Target: DUF1971 domain-containing protein from uncultured Tateyamaria sp.

Target sequence: MPATRSLPNGVEKYAESPLFAAGKVPESLQKSHSTKSGTYARLVVTAGQVQYFLVGESTRVATINVGDTFVILPMEKHFVQVTDDAEFYLEFCR

Starting nanobody (both chains are numbered sequentially): QVQLVETGGGLVQPGGSLRLSCTASGFTDDPALMTWYRQAPGKQRELVAVIITVFDATNYTDSVRGRFTISRDNTKNMVYLQMNSLKPEDTAVYYCNVNNTDSWGQGTQVTVSS

The two are predicted to dock like this:
């Protein structure tokens, strides 16, 4: 888990997604993609586990459990995979 | 102040189609996501469709997948819901939302009846 991933001072939630359950996660989130410039996201797991795959020179993996706070940085190329019992939502921040 | 106006509802026979529109105003920046919800009498409001603009992703509740399509205008002020193959269980007041906030419009009534 990238432990240095925190929101900058003054960056606050301005939107949140609906809850996504396993089998109902948008397919595009499960393929390599990135956020727009200037937008942070927080991945919030409410059941099961979500794996966050950071795409770069090598692919790094973070496992996000219930109760974890995970920050997705702007323009970061990534995708997610989830366990069969996973539920999560996204908080968008700027 | 965010304002949401839903239009395009009406009475239609089963198997018919409707296109709902939502005008969102009062935003200063591009939205992170846009949603459609619906509420039938005596039931809780339920998610129908979502566009997550920051990921260019869409999703649908199972009961409408393959029949409904959410889309947006490139100007970012409009969101649409194309509803095909309508069924009586789709009868509800439909609401849009931007950024999933507590701000709601009056909604637009969709009634599917023979």
């Amino acid at each position: 888990m990238p432990a240095t991933r925190s929101l900058p001072n003054g960056v606050e939630k301005y939107a949140e997604s609906p809850l996504f359950a396993a089998g109902k996660v948008p397919e595009s989130l499960q393929k390599s993609h990135s956020t727009k410039s200037g937008t942070y996201a927080r991945l919030v797991v409410t059941a099961g586990q979500v794996q966050y795959f950071l795409v770069g020179e090598s692919t790094r993996v973070a496992t996000i459990n219930v109760g974890d706070t995970f920050v997705i940085l702007p323009m970061e190329k990534h995708f997610v995979q989830v366990t069969d019992d996973a539920e999560f939502y996204l908080e968008f921040c700027r | 102040q965010v304002q949401l106006v839903e239009t395009g509802g009406g009475l239609v026979q089963p198997g018919g189609s409707l296109r709902l529109s939502c005008t969102a105003s009062g935003f200063t920046d591009d939205p992170a996501l846009m949603t459609w919800y619906r509420q039938a009498p005596g039931k809780q409001r339920e998610l129908v469709a979502v566009i997550i603009t920051v990921f260019d992703a869409t999703n649908y509740t199972d009961s409408v997948r393959g029949r409904f399509t959410i889309s947006r205008d490139n100007t970012k002020n409009m969101v649409y819901l194309q509803m095909n193959s309508l069924k009586p269980e789709d009868t509800a007041v439909y609401y849009c939302n931007v950024n999933n906030t507590d701000s709601w419009g009056q909604g637009t009534q969709v009634t599917v009846s023979s």

Nothing here was measured: all structures were predicted, and each substitution was judged by a computed score for the modelled interface.

## Trial 1: position 99

Valine in place of Asn99, in the binder's CDR3, was strongly disfavored by the calculation. The asparagine had rested against target Ala15, whereas the valine variant could not be placed on the target with confidence. A branched, nonpolar side chain may have suited this edge of the site less well than an amide. The starting design remained the reference.

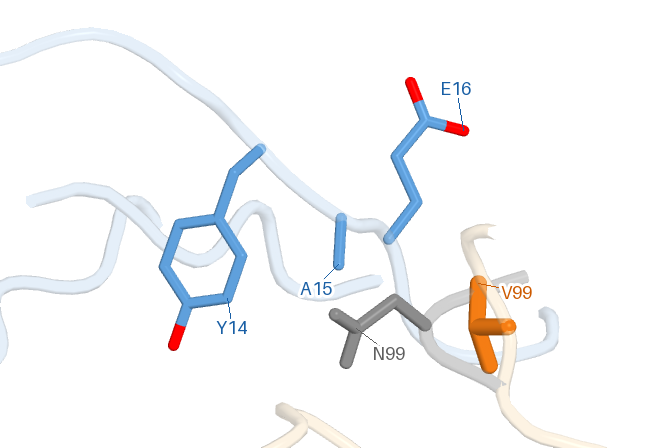
Valine (orange) in place of binder Asn99 (gray), with target Tyr14, Ala15 and Glu16 in blue. Dashes in these pictures mark polar contacts in a single prediction; the description keeps to bonds found in a majority of the models.

## Trial 2: position 32

With proline in place of Ala32 in CDR1, the binder greatly underperformed in silico. The alanine methyl group had lain against the rings of target Tyr14 and Phe92, and no reliable complex emerged for the variant. Proline restricts the backbone and adds bulk, either of which could have spoiled a close fit.

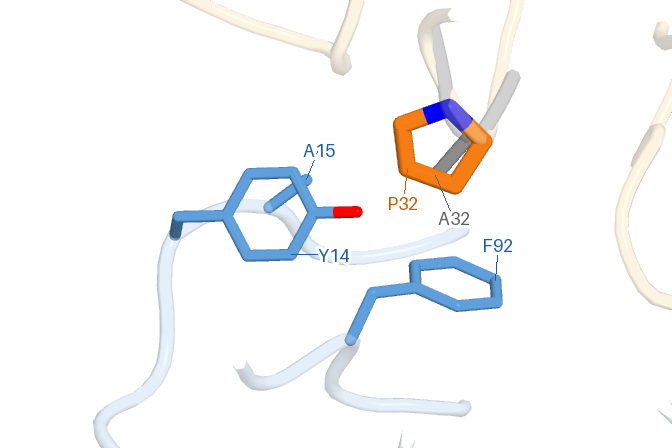
Proline in place of binder Ala32, with target Tyr14, Ala15 and Phe92.

## Trial 3: position 55

Methionine in place of Phe55 in CDR2 was superior by the score and was carried forward into a new reference. Phenylalanine had touched target Leu29, His33, Ser34, Thr35, Leu90 and Phe92; methionine kept only Thr35, Leu90 and Phe92. The contacts alone did not explain the gain, although a flexible thioether may have fitted this partly hydrophobic patch more easily than a rigid ring.

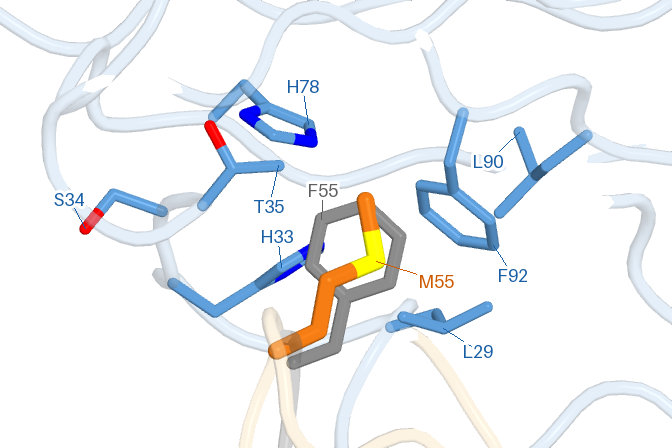
Methionine in place of binder Phe55, with target residues including Leu29, His33, Thr35, Leu90 and Phe92.

## Trial 4: positions 52 and 59

Tryptophan in place of Ile52 and aspartate in place of Asn59, both in CDR2, together outperformed the reference in silico, and both were retained. Tryptophan kept the isoleucine's packing against target Phe20 and Phe92 and also reached Ser17 and Pro26. Aspartate stayed against target Pro26 but exchanged the asparagine's hydrogen bond to the Lys24 backbone for bonds to the Glu27 and Ser28 backbone and the Ser28 side chain.

Elsewhere, the backbones of binder Asp30 and Thr58 gained hydrogen bonds to target Arg94 and Ser28, respectively, and binder Asp56 formed a salt bridge with target Lys36. Binder Val50 left target Pro18, and binder Met55 left target Thr35 and Leu90. This trial alone could not apportion the gain between the substitutions.

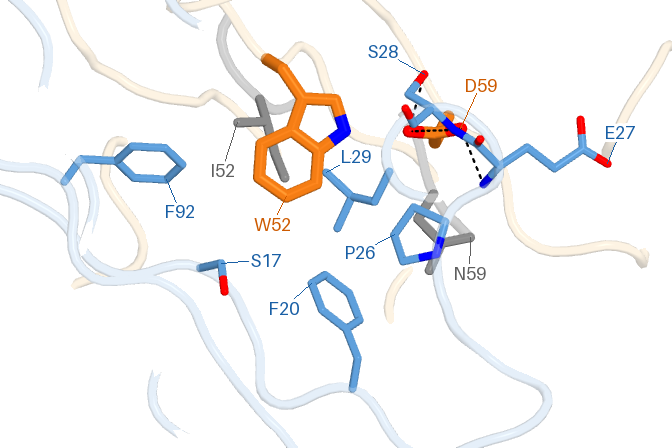
Tryptophan and aspartate in place of binder Ile52 and Asn59, with target Ser17, Phe20, Pro26, Glu27, Ser28 and Phe92.

## Trial 5: position 52

Methionine in place of binder Trp52 proved far inferior by the score. It still met target Phe20 and Phe92 and added Leu29, but lost Ser17 and Pro26. Among other shifts, the links from binder Asp30 to target Arg94 and from binder Asp56 to target Lys36 disappeared. The broad indole probably seated the binder in a way that a slender side chain could not.

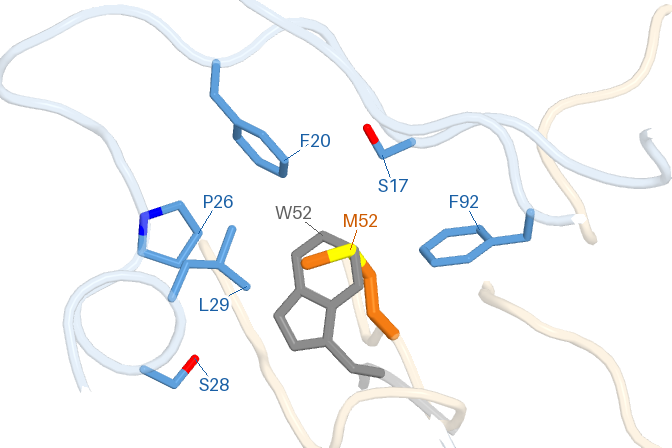
Methionine in place of binder Trp52, with target Ser17, Phe20, Pro26, Leu29 and Phe92.

## Trial 6: position 59

The calculation heavily disfavored phenylalanine in place of binder Asp59. The ring lay against target Phe20, Lys24 and Pro26, but could not reproduce the aspartate's hydrogen bonds to Glu27 and Ser28. The salt bridge of binder Asp56 was also lost. Added nonpolar contact appeared to be a poor exchange for polar anchoring at the start of the target's short helix.

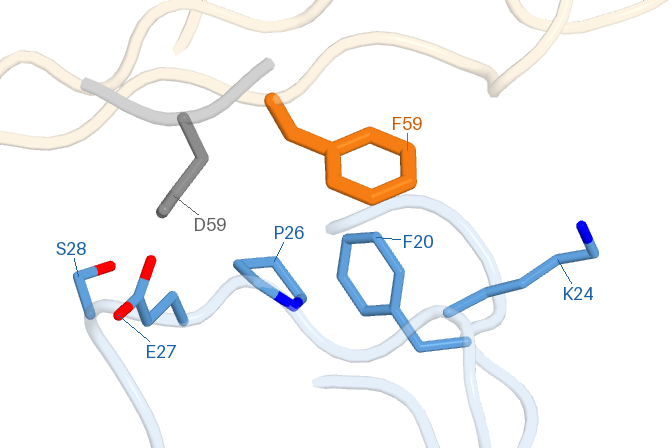
Phenylalanine in place of binder Asp59, with target Phe20, Lys24, Pro26, Glu27 and Ser28.

## Trial 7: positions 32 and 99

A binder with methionine in place of Ala32 and tyrosine in place of Asn99 underperformed in silico by a wide margin. In the reference, Ala32 touched target Tyr14 and Phe92, while Asn99 touched target Ala15 and shared a main-chain hydrogen bond with Glu16. The variant's position on the target was uncertain. Crowding by the larger side chains was plausible, but neither could be singled out.

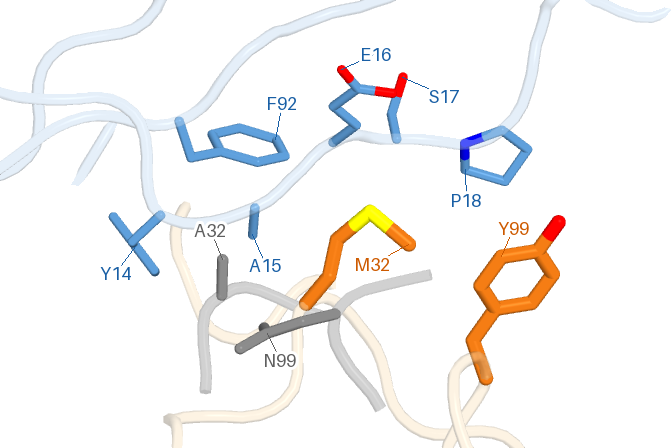
Methionine and tyrosine in place of binder Ala32 and Asn99, with target Tyr14, Ala15, Glu16 and Phe92.

## Trial 8: position 32

Phenylalanine in place of binder Ala32 was markedly inferior by the score. The alanine's fit against target Tyr14 and Phe92 again gave way to a complex that could not be modelled confidently. Together with the proline and methionine variants, this suggested that the space beside those rings admitted only a small residue.

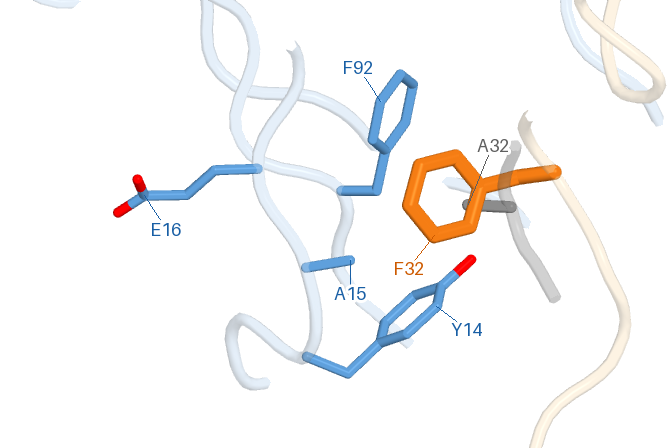
Phenylalanine in place of binder Ala32, with target Tyr14, Ala15, Glu16 and Phe92.

## Trial 9: position 54

Tryptophan in place of Val54 in CDR2 was sharply disfavored by the calculation. Valine had contacted target Thr39 and Phe92 while its backbone hydrogen-bonded to that of Lys36. Tryptophan kept Phe92 but lay toward target Leu29 and Thr35, giving up Thr39 and the backbone bond. Binder Asp56 also lost its salt bridge, so the bulky ring may have pushed the loop away from target Lys36.

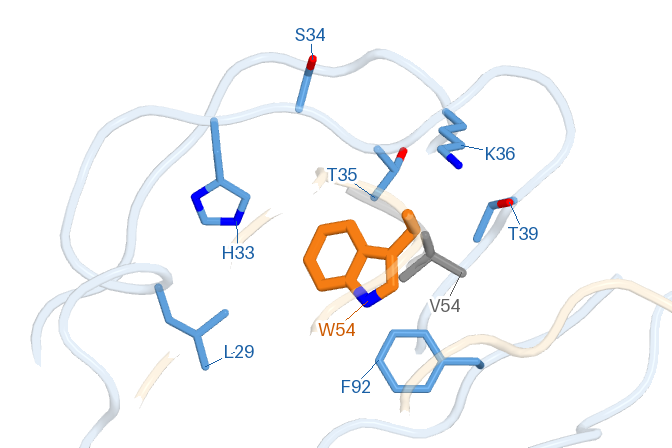
Tryptophan in place of binder Val54, with target Leu29, Thr35, Lys36, Thr39 and Phe92.

## Trial 10: position 56

Glutamine in place of Asp56 in CDR2 was about equal to the reference by the score and was not adopted. The neutral amide made no persistent target contact, so the salt bridge to target Lys36 vanished, as did the backbone bond from binder Thr53 to that lysine. Binder Asp30 paired with the lysine instead, which may have offset the loss.

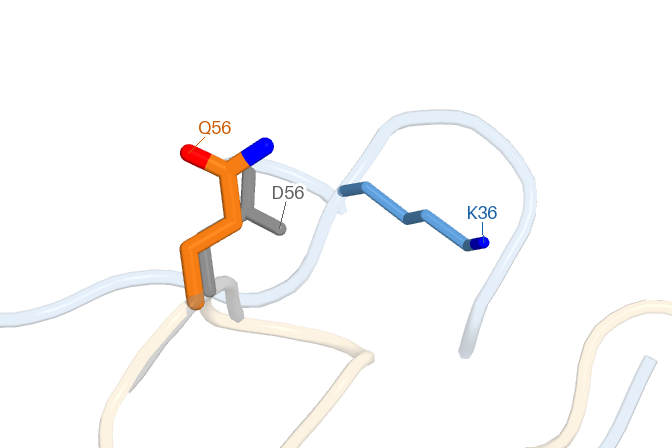
Glutamine in place of binder Asp56, with target Lys36.

## Trial 11: positions 53 and 59

Glutamine in place of Thr53, combined with histidine in place of Asp59, made the binder underperform in silico. Residue 53 kept its backbone hydrogen bond to target Lys36. Histidine retained only the contact with target Pro26, abandoning the bonds to Glu27 and Ser28, while binder Trp52 lost target Pro26 and binder Thr58 lost target Ser28. These losses pointed toward position 59, although the substitutions were not tested separately.

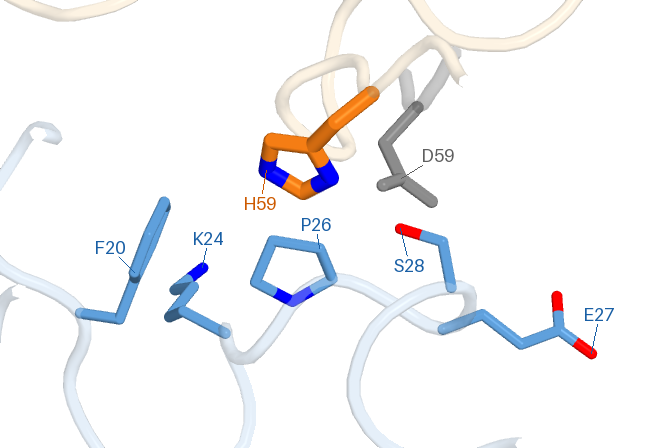
Histidine in place of binder Asp59, with target Phe20, Lys24, Pro26, Glu27 and Ser28.

## Trial 12: position 53

Isoleucine in place of Thr53 in CDR2 was favored by the calculation, and this variant became the reference. Both residues hydrogen-bonded to target Lys36 through the backbone, and the unchanged contacts offered no explanation. Isoleucine preserves the β-branching of threonine while being more hydrophobic, so it may have acted through the loop's own conformation.

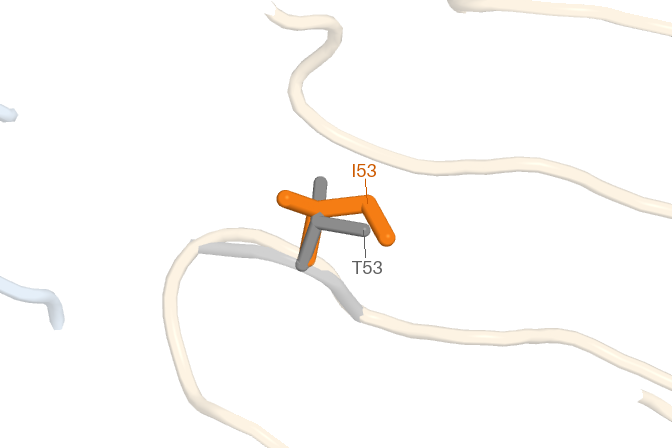
Isoleucine in place of binder Thr53, with no target residue near enough to be drawn.

## Trial 13: position 57

Tyrosine in place of Ala57 in CDR2 was much inferior by the score. Alanine had only grazed target Ser28, and tyrosine made fuller contact with it. However, binder Thr58 lost its backbone bond to that serine, binder Asp59 no longer packed against it, and binder Asn100 lost its packing against target Ser17. The ring seemed to gain its contact at the expense of its neighbors.

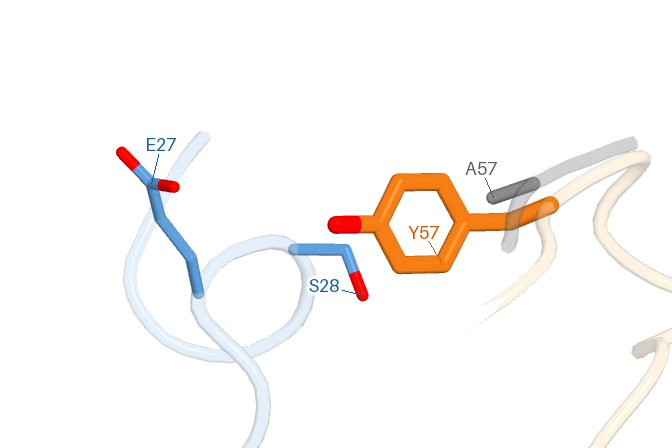
Tyrosine in place of binder Ala57, with target Glu27 and Ser28.

## Trial 14: position 59

Asparagine in place of binder Asp59, a return to the starting residue, severely underperformed in silico. The amide still touched target Pro26 and hydrogen-bonded to the Ser28 side chain, but the bonds to the Glu27 and Ser28 backbone were gone, along with that from binder Thr58 to target Ser28.

Because these side chains are nearly the same shape, the result implicated the carboxylate. Backbone NH groups at the start of a helix lack partners within it and are well suited to a negatively charged acceptor. Loss of such a cap would also fit the phenylalanine and histidine variants.

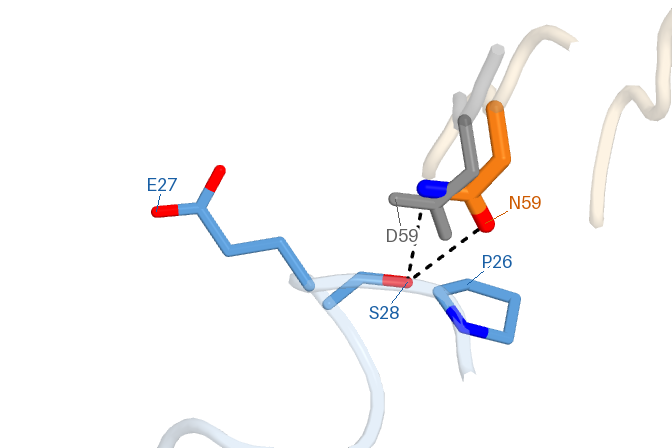
Asparagine in place of binder Asp59, with target Pro26, Glu27 and Ser28.

## Trial 15: positions 55 and 59

Restoring phenylalanine in place of Met55 and asparagine in place of Asp59 in the binder was strongly disfavored by the calculation. Methionine had by now settled against target Ser28, Leu29 and His33, whereas phenylalanine recovered its original, wider footprint, including Leu90 and Phe92. Asparagine again missed the helix backbone, and binder Asp56 lost its salt bridge. Since asparagine alone had caused a large drop, the trial showed only that phenylalanine did not rescue it.

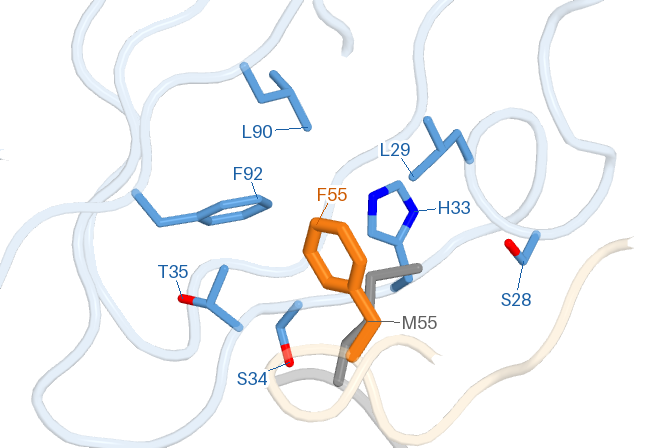
Phenylalanine in place of binder Met55, with target Ser28, Leu29, His33, Thr35, Leu90 and Phe92.

## Trial 16: position 52

With phenylalanine in place of Trp52, the binder was far inferior by the score. Both rings contacted target Ser17, Phe20 and Phe92, so the differences lay elsewhere. Binder Met55 left target His33, and binder Thr58 and Asp59 lost hydrogen bonds to target Ser28 and Glu27, respectively. A salt bridge from binder Asp62 to target Lys24 did not compensate. The larger indole may have held the rest of CDR2 in register.

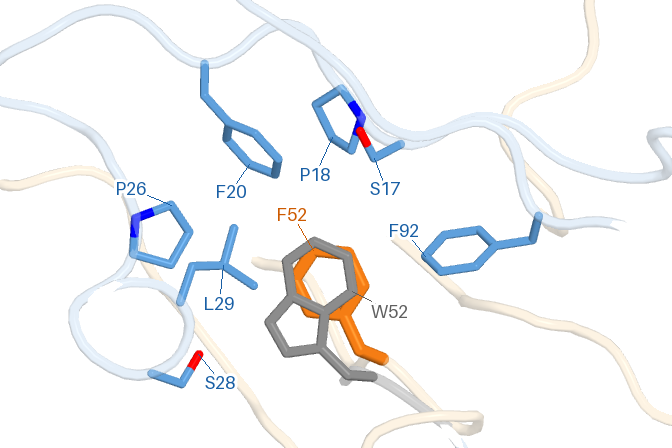
Phenylalanine in place of binder Trp52, with target Ser17, Phe20, Pro26, Ser28 and Phe92.

## Trial 17: position 54

Glutamine in place of binder Val54 performed on a par with the reference in silico, and valine was kept. Glutamine preserved the main-chain bond with target Lys36 and the contact with Thr39, trading packing against Phe92 for a hydrogen bond to Thr39. Set beside the tryptophan variant, this suggested that keeping the loop's placement mattered more here than hydrophobicity.

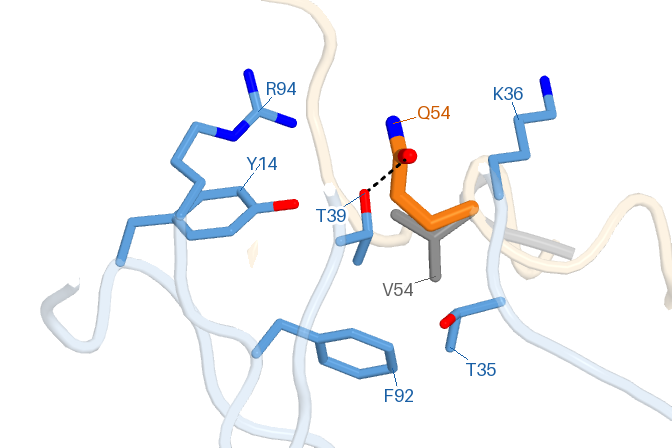
Glutamine in place of binder Val54, with target Thr35, Lys36, Thr39 and Phe92.

## Final design and predicted preferences

The best design was that of trial 12, with tryptophan in place of Ile52, isoleucine in place of Thr53, methionine in place of Phe55 and aspartate in place of Asn59. It far outperformed the starting nanobody in silico, and its interface was predicted with confidence.

Final sequence: QVQLVETGGGLVQPGGSLRLSCTASGFTDDPALMTWYRQAPGKQRELVAVIWIVMDATDYTDSVRGRFTISRDNTKNMVYLQMNSLKPEDTAVYYCNVNNTDSWGQGTQVTVSS

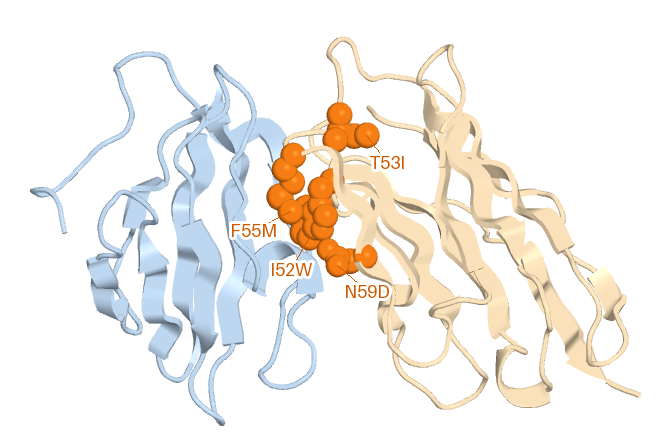
The final complex, with the target in pale blue, the binder in pale orange and the side chains that differ from the start as orange spheres.

The predictions favored an interface built around CDR2, with tryptophan at binder position 52 against target Ser17, Phe20 and Phe92, and aspartate at 59 apparently capping the target helix at Glu27 and Ser28. They also preferred flexible methionine at 55 and isoleucine at 53. Outside this loop, they favored keeping the binder's small Ala32 beside target Tyr14 and Phe92, and its polar Asn99 along target Ala15 and Glu16. Salt bridges from binder Asp29 and Arg65 to target Arg94 and Glu27, respectively, were present but untested.

Glutamine was tolerated at binder position 54 or 56, without benefit. The calculation disfavored proline or bulk at 32, valine at 99, large aromatic rings at 54 and 57, smaller side chains at 52, and loss of the carboxylate at 59.